The target was a four-helix bundle copper-binding protein from Bacteroidota, possibly a single domain of the full protein.

Target sequence: MEHNHNHQALIQKLLDCVLACEHCATACLGEEEVKYMVNCIVLDRDCADICNIGARLLQRDSIIAHQYLVLCEEICRLCATECAKHDMEHCQACAEACRQCAEACHAHHEPITQD

The site lay mostly on helices. Its hydrophobic residues, including I50, I53, I64, Y68, V70, L71 and L78, were interspersed with charged ones such as D46, D49, E74 and R77. The starting design was a 63-residue minibinder that met this surface with two helices and an N-terminal loop.

Starting sequence: DVPPRPGETPAEREFRLERLRTLARVFRRELRTARRTGDRATARSLRYIMRILARLIAAVAAQ

Predicted structure:
């Protein structure tokens, strides 16, 4: 049984997260006190890379795709937590995108209920 | 470096940690397959992913 609509919706959440994280990392580099943004930048870039890979694995129907989403969730929650510490609009937007992506990843690797 | 999830019990943290360790075993197996079949792009991606995963596992285990 396939949940194709969730598959494509998850891919879009991952790609939205990639774009938000890349935007945030770039914006953080422009901050006057960039040294306080280093953790945010590192997590943004790691999260973007991990989510990009996740989207590609899902599109390929890789046998490891659903297990891989455990890592996607973890990195997205970590990135969201770090970005939420910063008041800049790009950080807050990134935190929300990562939070939404983490919830989507959680739902897909925790199939507690099957309809 | 990695903060605990709010409201997470020690048992829930241990379960999450074991899931990450299980994932590391899966990726280790997939990396061996990629090397055996000459899939250099997949092997490179898996090495990067496993480096990040190892750091996360160590940080969660130290909480």
């Amino acid at each position: 049984m396939e949940h194709n609509h969730n598959h494509q919706a998850l891919i879009q959440k991952l790609l939205d997260c990639v774009l938000a994280c890349e935007h945030c990392a770039t914006a953080c580099l422009g901050e006057e006190e960039v040294k306080y943004m280093v953790n945010c930048i590192v997590l943004d870039r790691d999260c973007a890379d991990i989510c990009n890979i996740g989207a590609r694995l899902l599109q390929r129907d890789s046998i490891i795709a659903h297990q891989y989403l455990v890592l996607c969730e973890e990195i997205c929650r970590l990135c969201a937590t770090e970005c939420a510490k910063h008041d800049m609009e790009h950080c807050q937007a990134c935190a929300e995108a990562c939070r939404q992506c983490a919830e989507a990843c959680h739902a897909h690797h925790e199939p507690i209920t099957q309809d | 470096d990695v903060p605990p999830r709010p409201g997470e019990t020690p048992a829930e943290r241990e379960f999450r940690l074991e899931r990450l360790r299980t994932l590391a075993r899966v990726f280790r197996r997939e990396l061996r397959t990629a090397r055996r079949t000459g899939d250099r792009a997949t092997a490179r991606s898996l090495r990067y992913i496993m480096r990040i995963l190892a750091r996360l596992i160590a940080a969660v285990a130290a909480q």

All structures, and all judgments of whether a change helped binding, came from computation rather than measurement. Each mutant was made from the best design so far, called the parent, and compared with it.

## Mutant 1: L23F

In silico, L23F should lower affinity for the target. The leucine, on binder helix 1, had rested against target Q67, V70 and L71. With phenylalanine, the binder could not be placed reliably, perhaps because a rigid ring fitted this spot poorly. The starting design remained the parent.

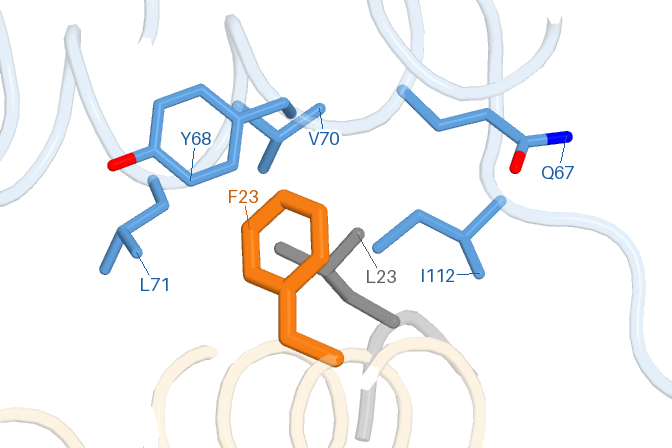
L23F beside target Q67, Y68, V70, L71 and I112, with the old side chain gray, the new one orange and target residues blue. Here and below, any dashes link polar atoms that lie close in one sampled model; a bond that most other predictions lack is treated as absent in the text.

## Mutant 2: Y48F and L56I

Our calculations indicated that Y48F with L56I favored complex formation. On binder helix 2, Y48 had lain against target D49 and hydrogen-bonded to it. Phenylalanine gave up the bond but kept the contact and added target I50. Binder L56 had only grazed target L71, E74 and L78, whereas isoleucine settled against E74. Closer packing may explain the gain, though neither change could be credited alone. Both were carried forward.

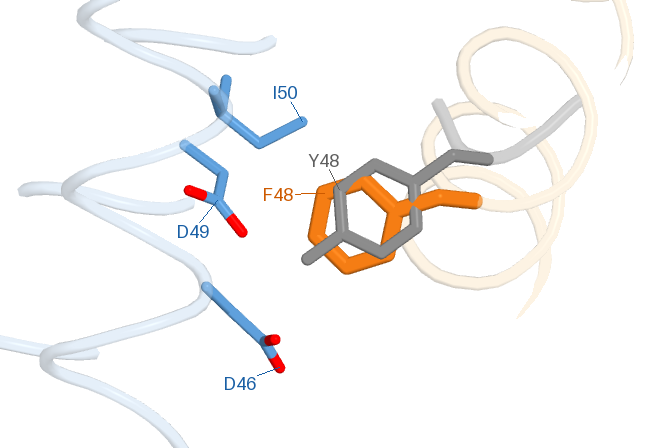
Y48F near target D46, D49 and I50.

## Mutant 3: E30K

Carrying E30K, the binder was predicted to be greatly impaired in binding. The glutamate on helix 1 had only brushed target I64, yet lysine left no trustworthy model of the complex. So faint a contact did not explain the loss. The change was dropped.

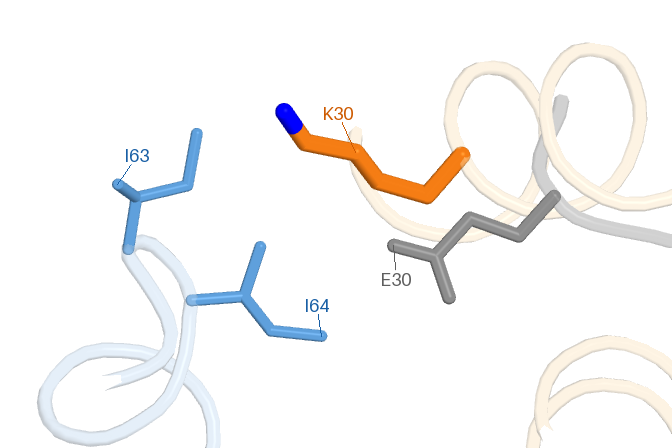
E30K near target I63 and I64.

## Mutant 4: L23R

In silico, L23R should sharply lower affinity. The parent's leucine contacted target Q67 and L71, and with arginine no convincing binding mode emerged. A long, charged side chain was probably hard to accommodate beside the target's nonpolar L71. Leucine stayed.

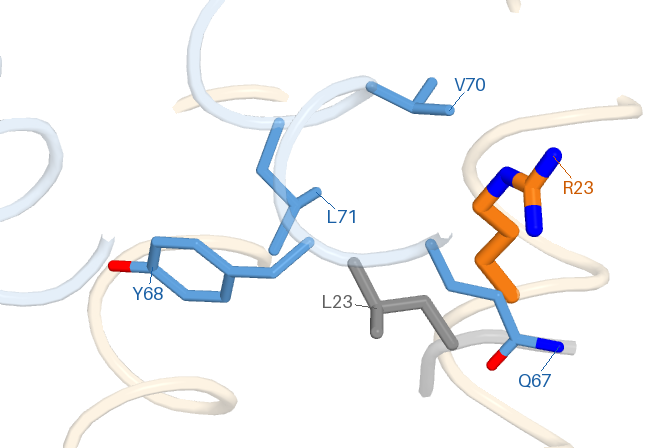
L23R among target Q67, Y68, V70 and L71.

## Mutant 5: L20K

Our calculations indicated that L20K strongly disfavored complex formation. On binder helix 1, L20 had leaned against target E74. Lysine could in principle have paired with that acid, but the binder's position became uncertain. An opposite charge nearby was evidently not enough, and the parent was kept.

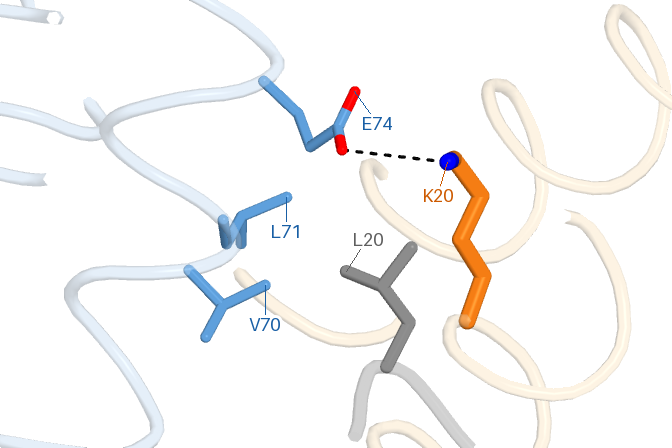
L20K near target V70, L71 and E74.

## Mutant 6: T42S

Carrying T42S, the binder was predicted to bind better than the parent. Neither threonine nor serine at this helix 2 position made lasting contact with the target, so the interface offered no explanation. The mutant became the parent.

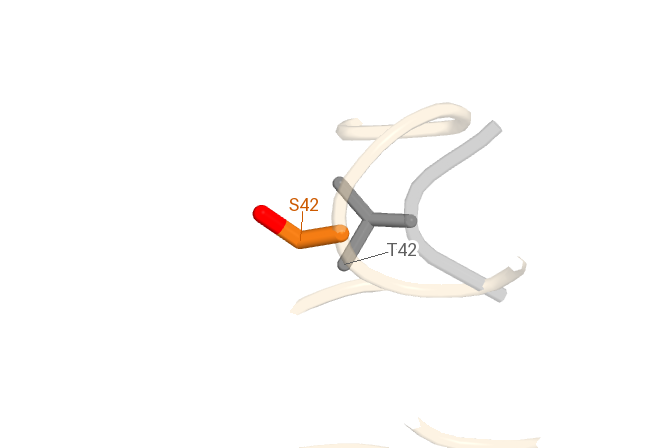
T42S, with no target residue close enough to be drawn.

## Mutant 7: R5M and F27M

In silico, R5M with F27M should lower affinity. In the binder's loop, R5 had formed salt bridges with target E73 and E74 while lying against the like-charged R77. Methionine merely skimmed E73 and R77. On helix 1, F27 had contacted target I64 and Y68, and methionine retained only I64. Both positions lost contact, so either could have caused the decline. Neither change was kept.

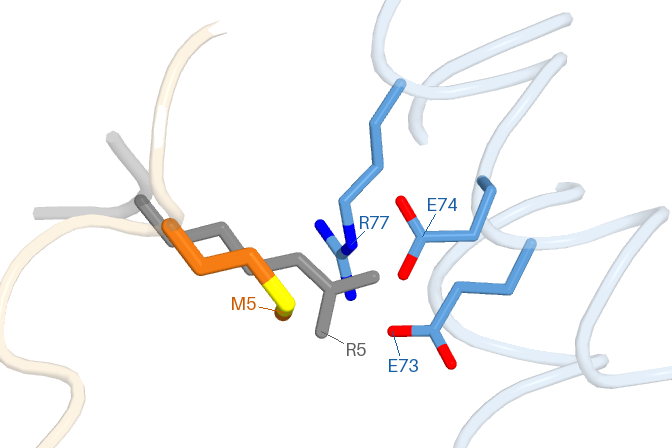
R5M beside target E73, E74 and R77.

## Mutant 8: S45D

Our calculations indicated that S45D favored complex formation. The serine on binder helix 2 had no persistent partner on the target. Aspartate lay against target I53 and formed a salt bridge with target R56. The gain probably came from giving an unused position a charge complementary to its neighbor. D45 was carried forward.

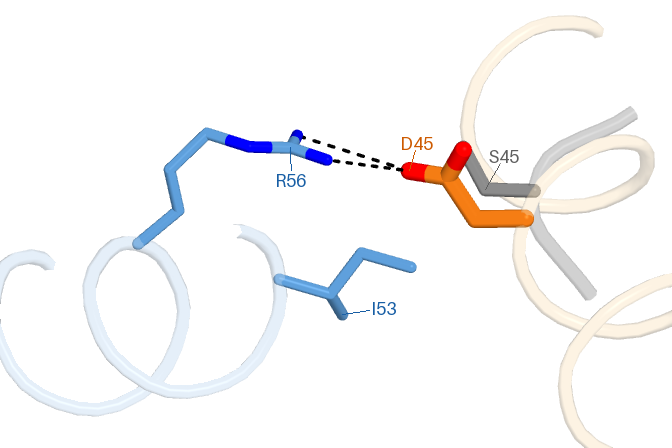
S45D with target I53 and R56.

## Mutant 9: L20N

Carrying L20N, the binder was predicted to be greatly improved in binding. Leucine had simply rested against target E74, while asparagine kept that contact and added a hydrogen bond. Nearby, binder R19 lost its hydrogen bond to target H109 and came to lie against V70 and I112.

A short, neutral amide can donate a hydrogen bond to a carboxylate at close range. That may be why it suited a spot where neither nonpolar leucine nor long, charged lysine did as well, although the shift at R19 could also have contributed. This mutant became the parent.

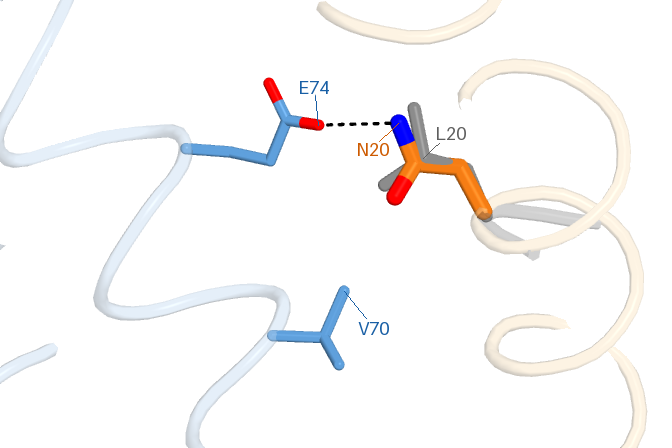
L20N beside target V70 and E74.

## Mutant 10: R19Q

In silico, R19Q should greatly lower affinity. The helix 1 arginine had spanned target V70 and I112, but the shorter glutamine reached only I112. Binder T22 also lost contact with target Q114, and binder E30 with target I64, while binder P3 gained target T81. Arginine's length may have helped seat the whole helix, and it was retained.

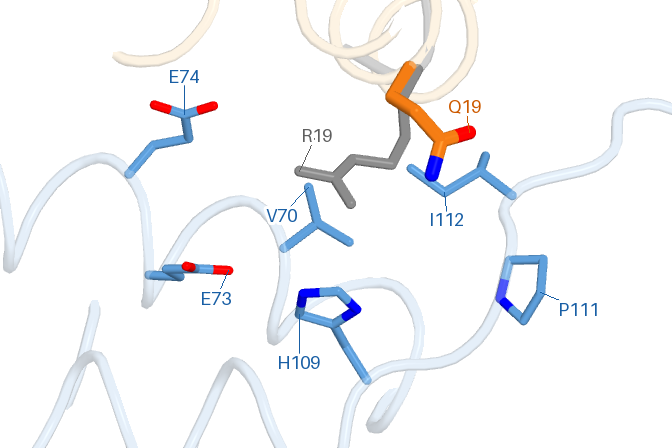
R19Q with target V70, E73, E74, H109, P111 and I112.

## Mutant 11: R16E and L53E

Our calculations indicated that R16E with L53E strongly disfavored complex formation. R16, on binder helix 1, had formed a salt bridge with target E74, and L53, on helix 2, had contacted target L71. The mutant yielded no dependable arrangement of the two chains. One change put an acid beside an acid and the other put a charge against a hydrophobic residue, so either was a plausible cause. Both were discarded.

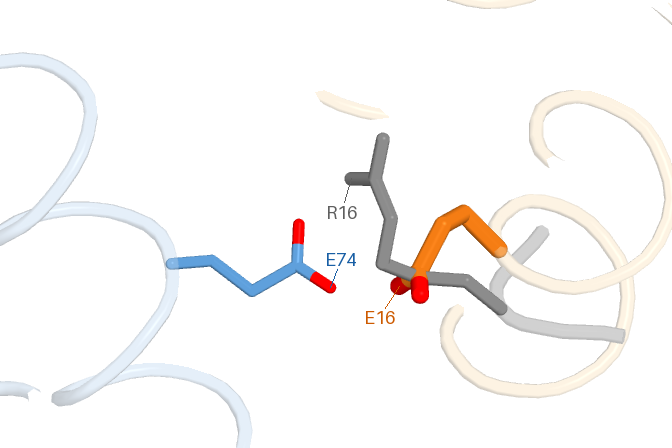
R16E beside target E74.

## Mutant 12: T22F

Carrying T22F, the binder was predicted to bind far more weakly. The threonine on helix 1 had fitted against target loop residues I112 and Q114. Phenylalanine lost both and only glanced off target Q67, and binder L23 lost I112 too. The ring was probably too bulky to let that loop lie close. Threonine stayed.

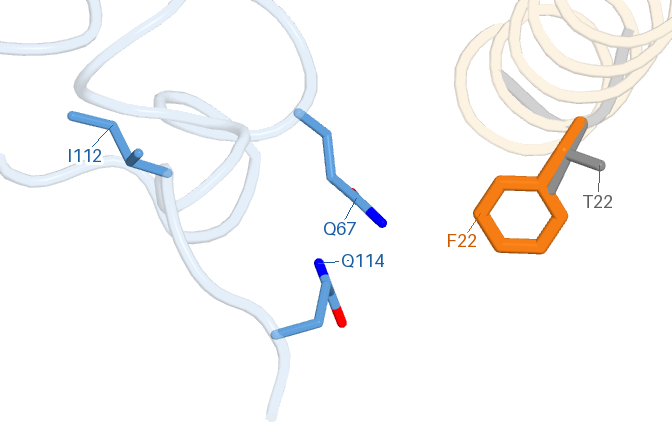
T22F near target Q67, I112 and Q114.

## Mutant 13: R25D

In silico, R25D should leave affinity about the same. The helix 1 arginine had touched and hydrogen-bonded to target Q114, whereas aspartate made no sustained contact. That bond apparently contributed little, perhaps because it was exposed to water near the end of the target chain. The parent was kept.

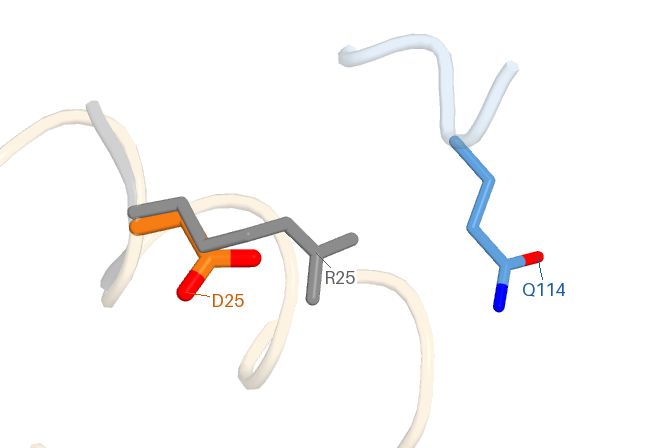
R25D near target Q114.

## Mutant 14: R5W

Our calculations indicated that R5W favored complex formation. The loop arginine had paired with target E73 and E74 but sat close to the positive R77. Tryptophan gave up the salt bridges and lay against all three residues. Binder V2 left target L78 and gained a backbone hydrogen bond to T81, while binder P4 gained both a backbone hydrogen bond and packing with target R77.

Methionine had also removed the charge, in a double mutant, but made little contact. The broad ring, covering the nonpolar stems of these target side chains and perhaps steadying the loop, was therefore a likelier explanation than charge removal alone. W5 was carried forward.

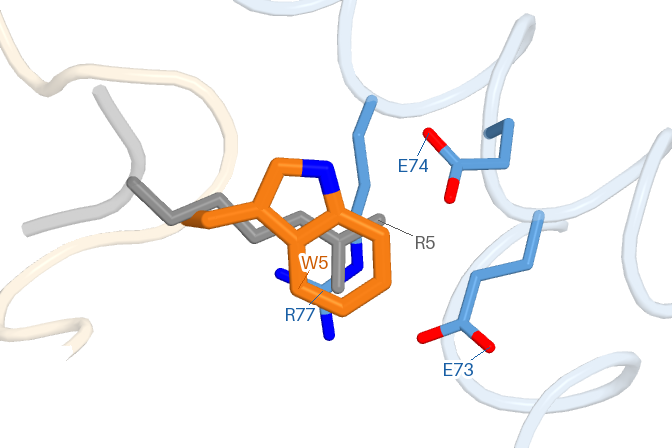
R5W with target E73, E74 and R77.

## Mutant 15: L23F

Carrying L23F, the binder was predicted to be severely impaired relative to the current parent. The leucine now sat among target Q67, V70, L71 and I112, and phenylalanine again left the complex without a reliable geometry. The intervening changes had apparently made no room for a ring. Leucine was retained.

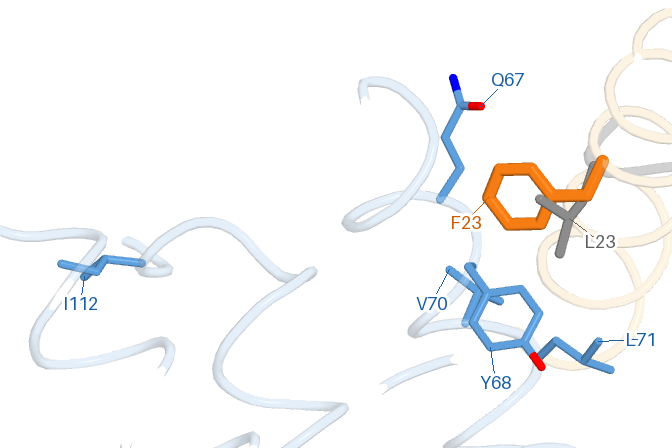
L23F among target Q67, Y68, V70, L71 and I112.

## Mutant 16: F48V

In silico, F48V should lower affinity. On binder helix 2, valine kept target D49 but exchanged target I50 for I53. Binder R19 and R51 gained salt bridges to target E74 and D46, respectively, and binder I56 reached target I75. However, binder F27 lost target L71, and binder E30 lost target I64. The smaller side chain may have let the binder shift, at a cost the new contacts did not repay. F48 stayed.

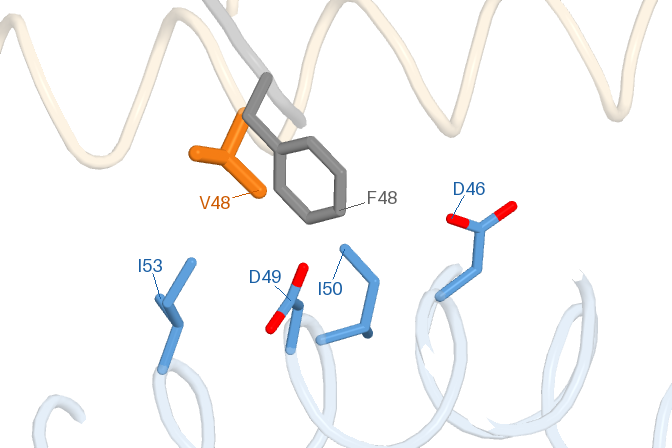
F48V near target D46, D49, I50 and I53.

## Mutant 17: E30A

Our calculations indicated that E30A strongly disfavored complex formation. The helix 1 glutamate had rested against target I64, and alanine kept no regular contact. Far along the interface, binder V2 and P4 lost their backbone hydrogen bonds to target T81 and R77, and P4 its packing with R77. Since lysine had also fared badly, glutamate may have helped hold the binder's shape or orientation, though the contacts did not show how. The change was dropped.

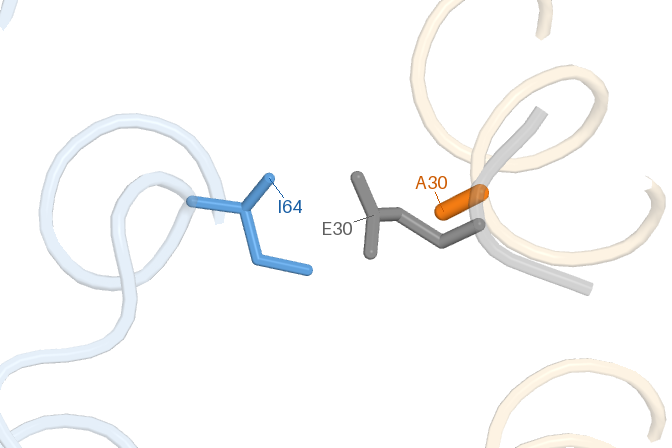
E30A near target I64.

## Mutant 18: N20V and L23K

Carrying N20V and L23K, the binder was predicted to be far weaker than the parent, and no credible docked structure was found. On helix 1, valine could not reproduce N20's hydrogen bond to target E74. Lysine introduced a charge where leucine had met target Q67, V70, L71 and I112. Both agreed with earlier results at these positions, but their effects could not be separated. Neither was kept.

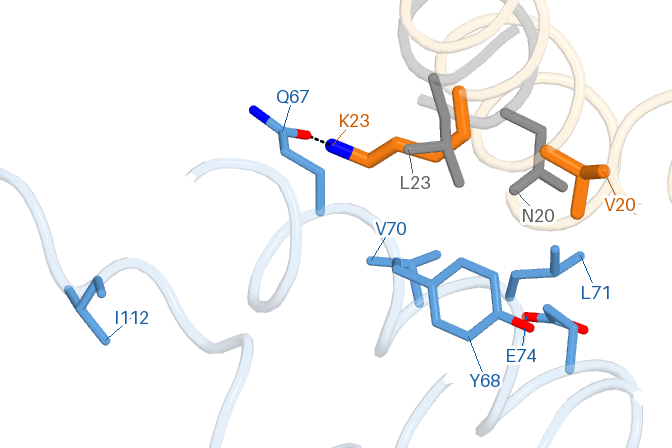
L23K and N20V with target Q67, Y68, V70, L71, E74 and I112.

## The best design

Mutant 14 was the best overall, carrying R5W, L20N, T42S, S45D, Y48F and L56I. It was predicted to bind far better than the starting design, and its interface was modelled with confidence.

Final sequence: DVPPWPGETPAEREFRLERNRTLARVFRRELRTARRTGDRASARDLRFIMRILARIIAAVAAQ

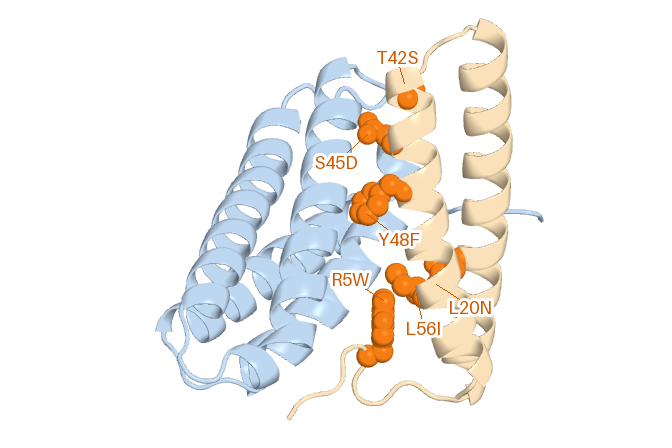
The whole final complex, with the target pale blue, the binder pale orange and side chains that differ from the start as orange spheres.

## What the target wants

The predictions favored a hydrophobic center, with binder L23, F27, I49 and L53 gathered around target L71. Leucine outperformed every replacement tried at 23, while the case for the other three rested on contacts or double mutants. Beside them, the models preferred a long arginine at binder 19 across target V70 and I112, a compact threonine at 22 against I112 and Q114, and glutamate at 30 by I64.

Target E74 was a hub, best met by asparagine at binder 20 and also contacted by binder R16, I56 and W5, whose ring extended over target E73 and R77. On helix 2, the predictions favored phenylalanine at 48 against target D49 and I50, and aspartate at 45 opposite target R56. Serine at binder 42 helped for no visible reason, and the arginine at 25 appeared dispensable.

The calculations argued against rings at binder 22 or 23, positive charge at 20, 23 or 30, and the shorter side chains tried at 19, 30 and 48. Acids facing target E74 or L71 also looked unfavorable, although they were tested only together.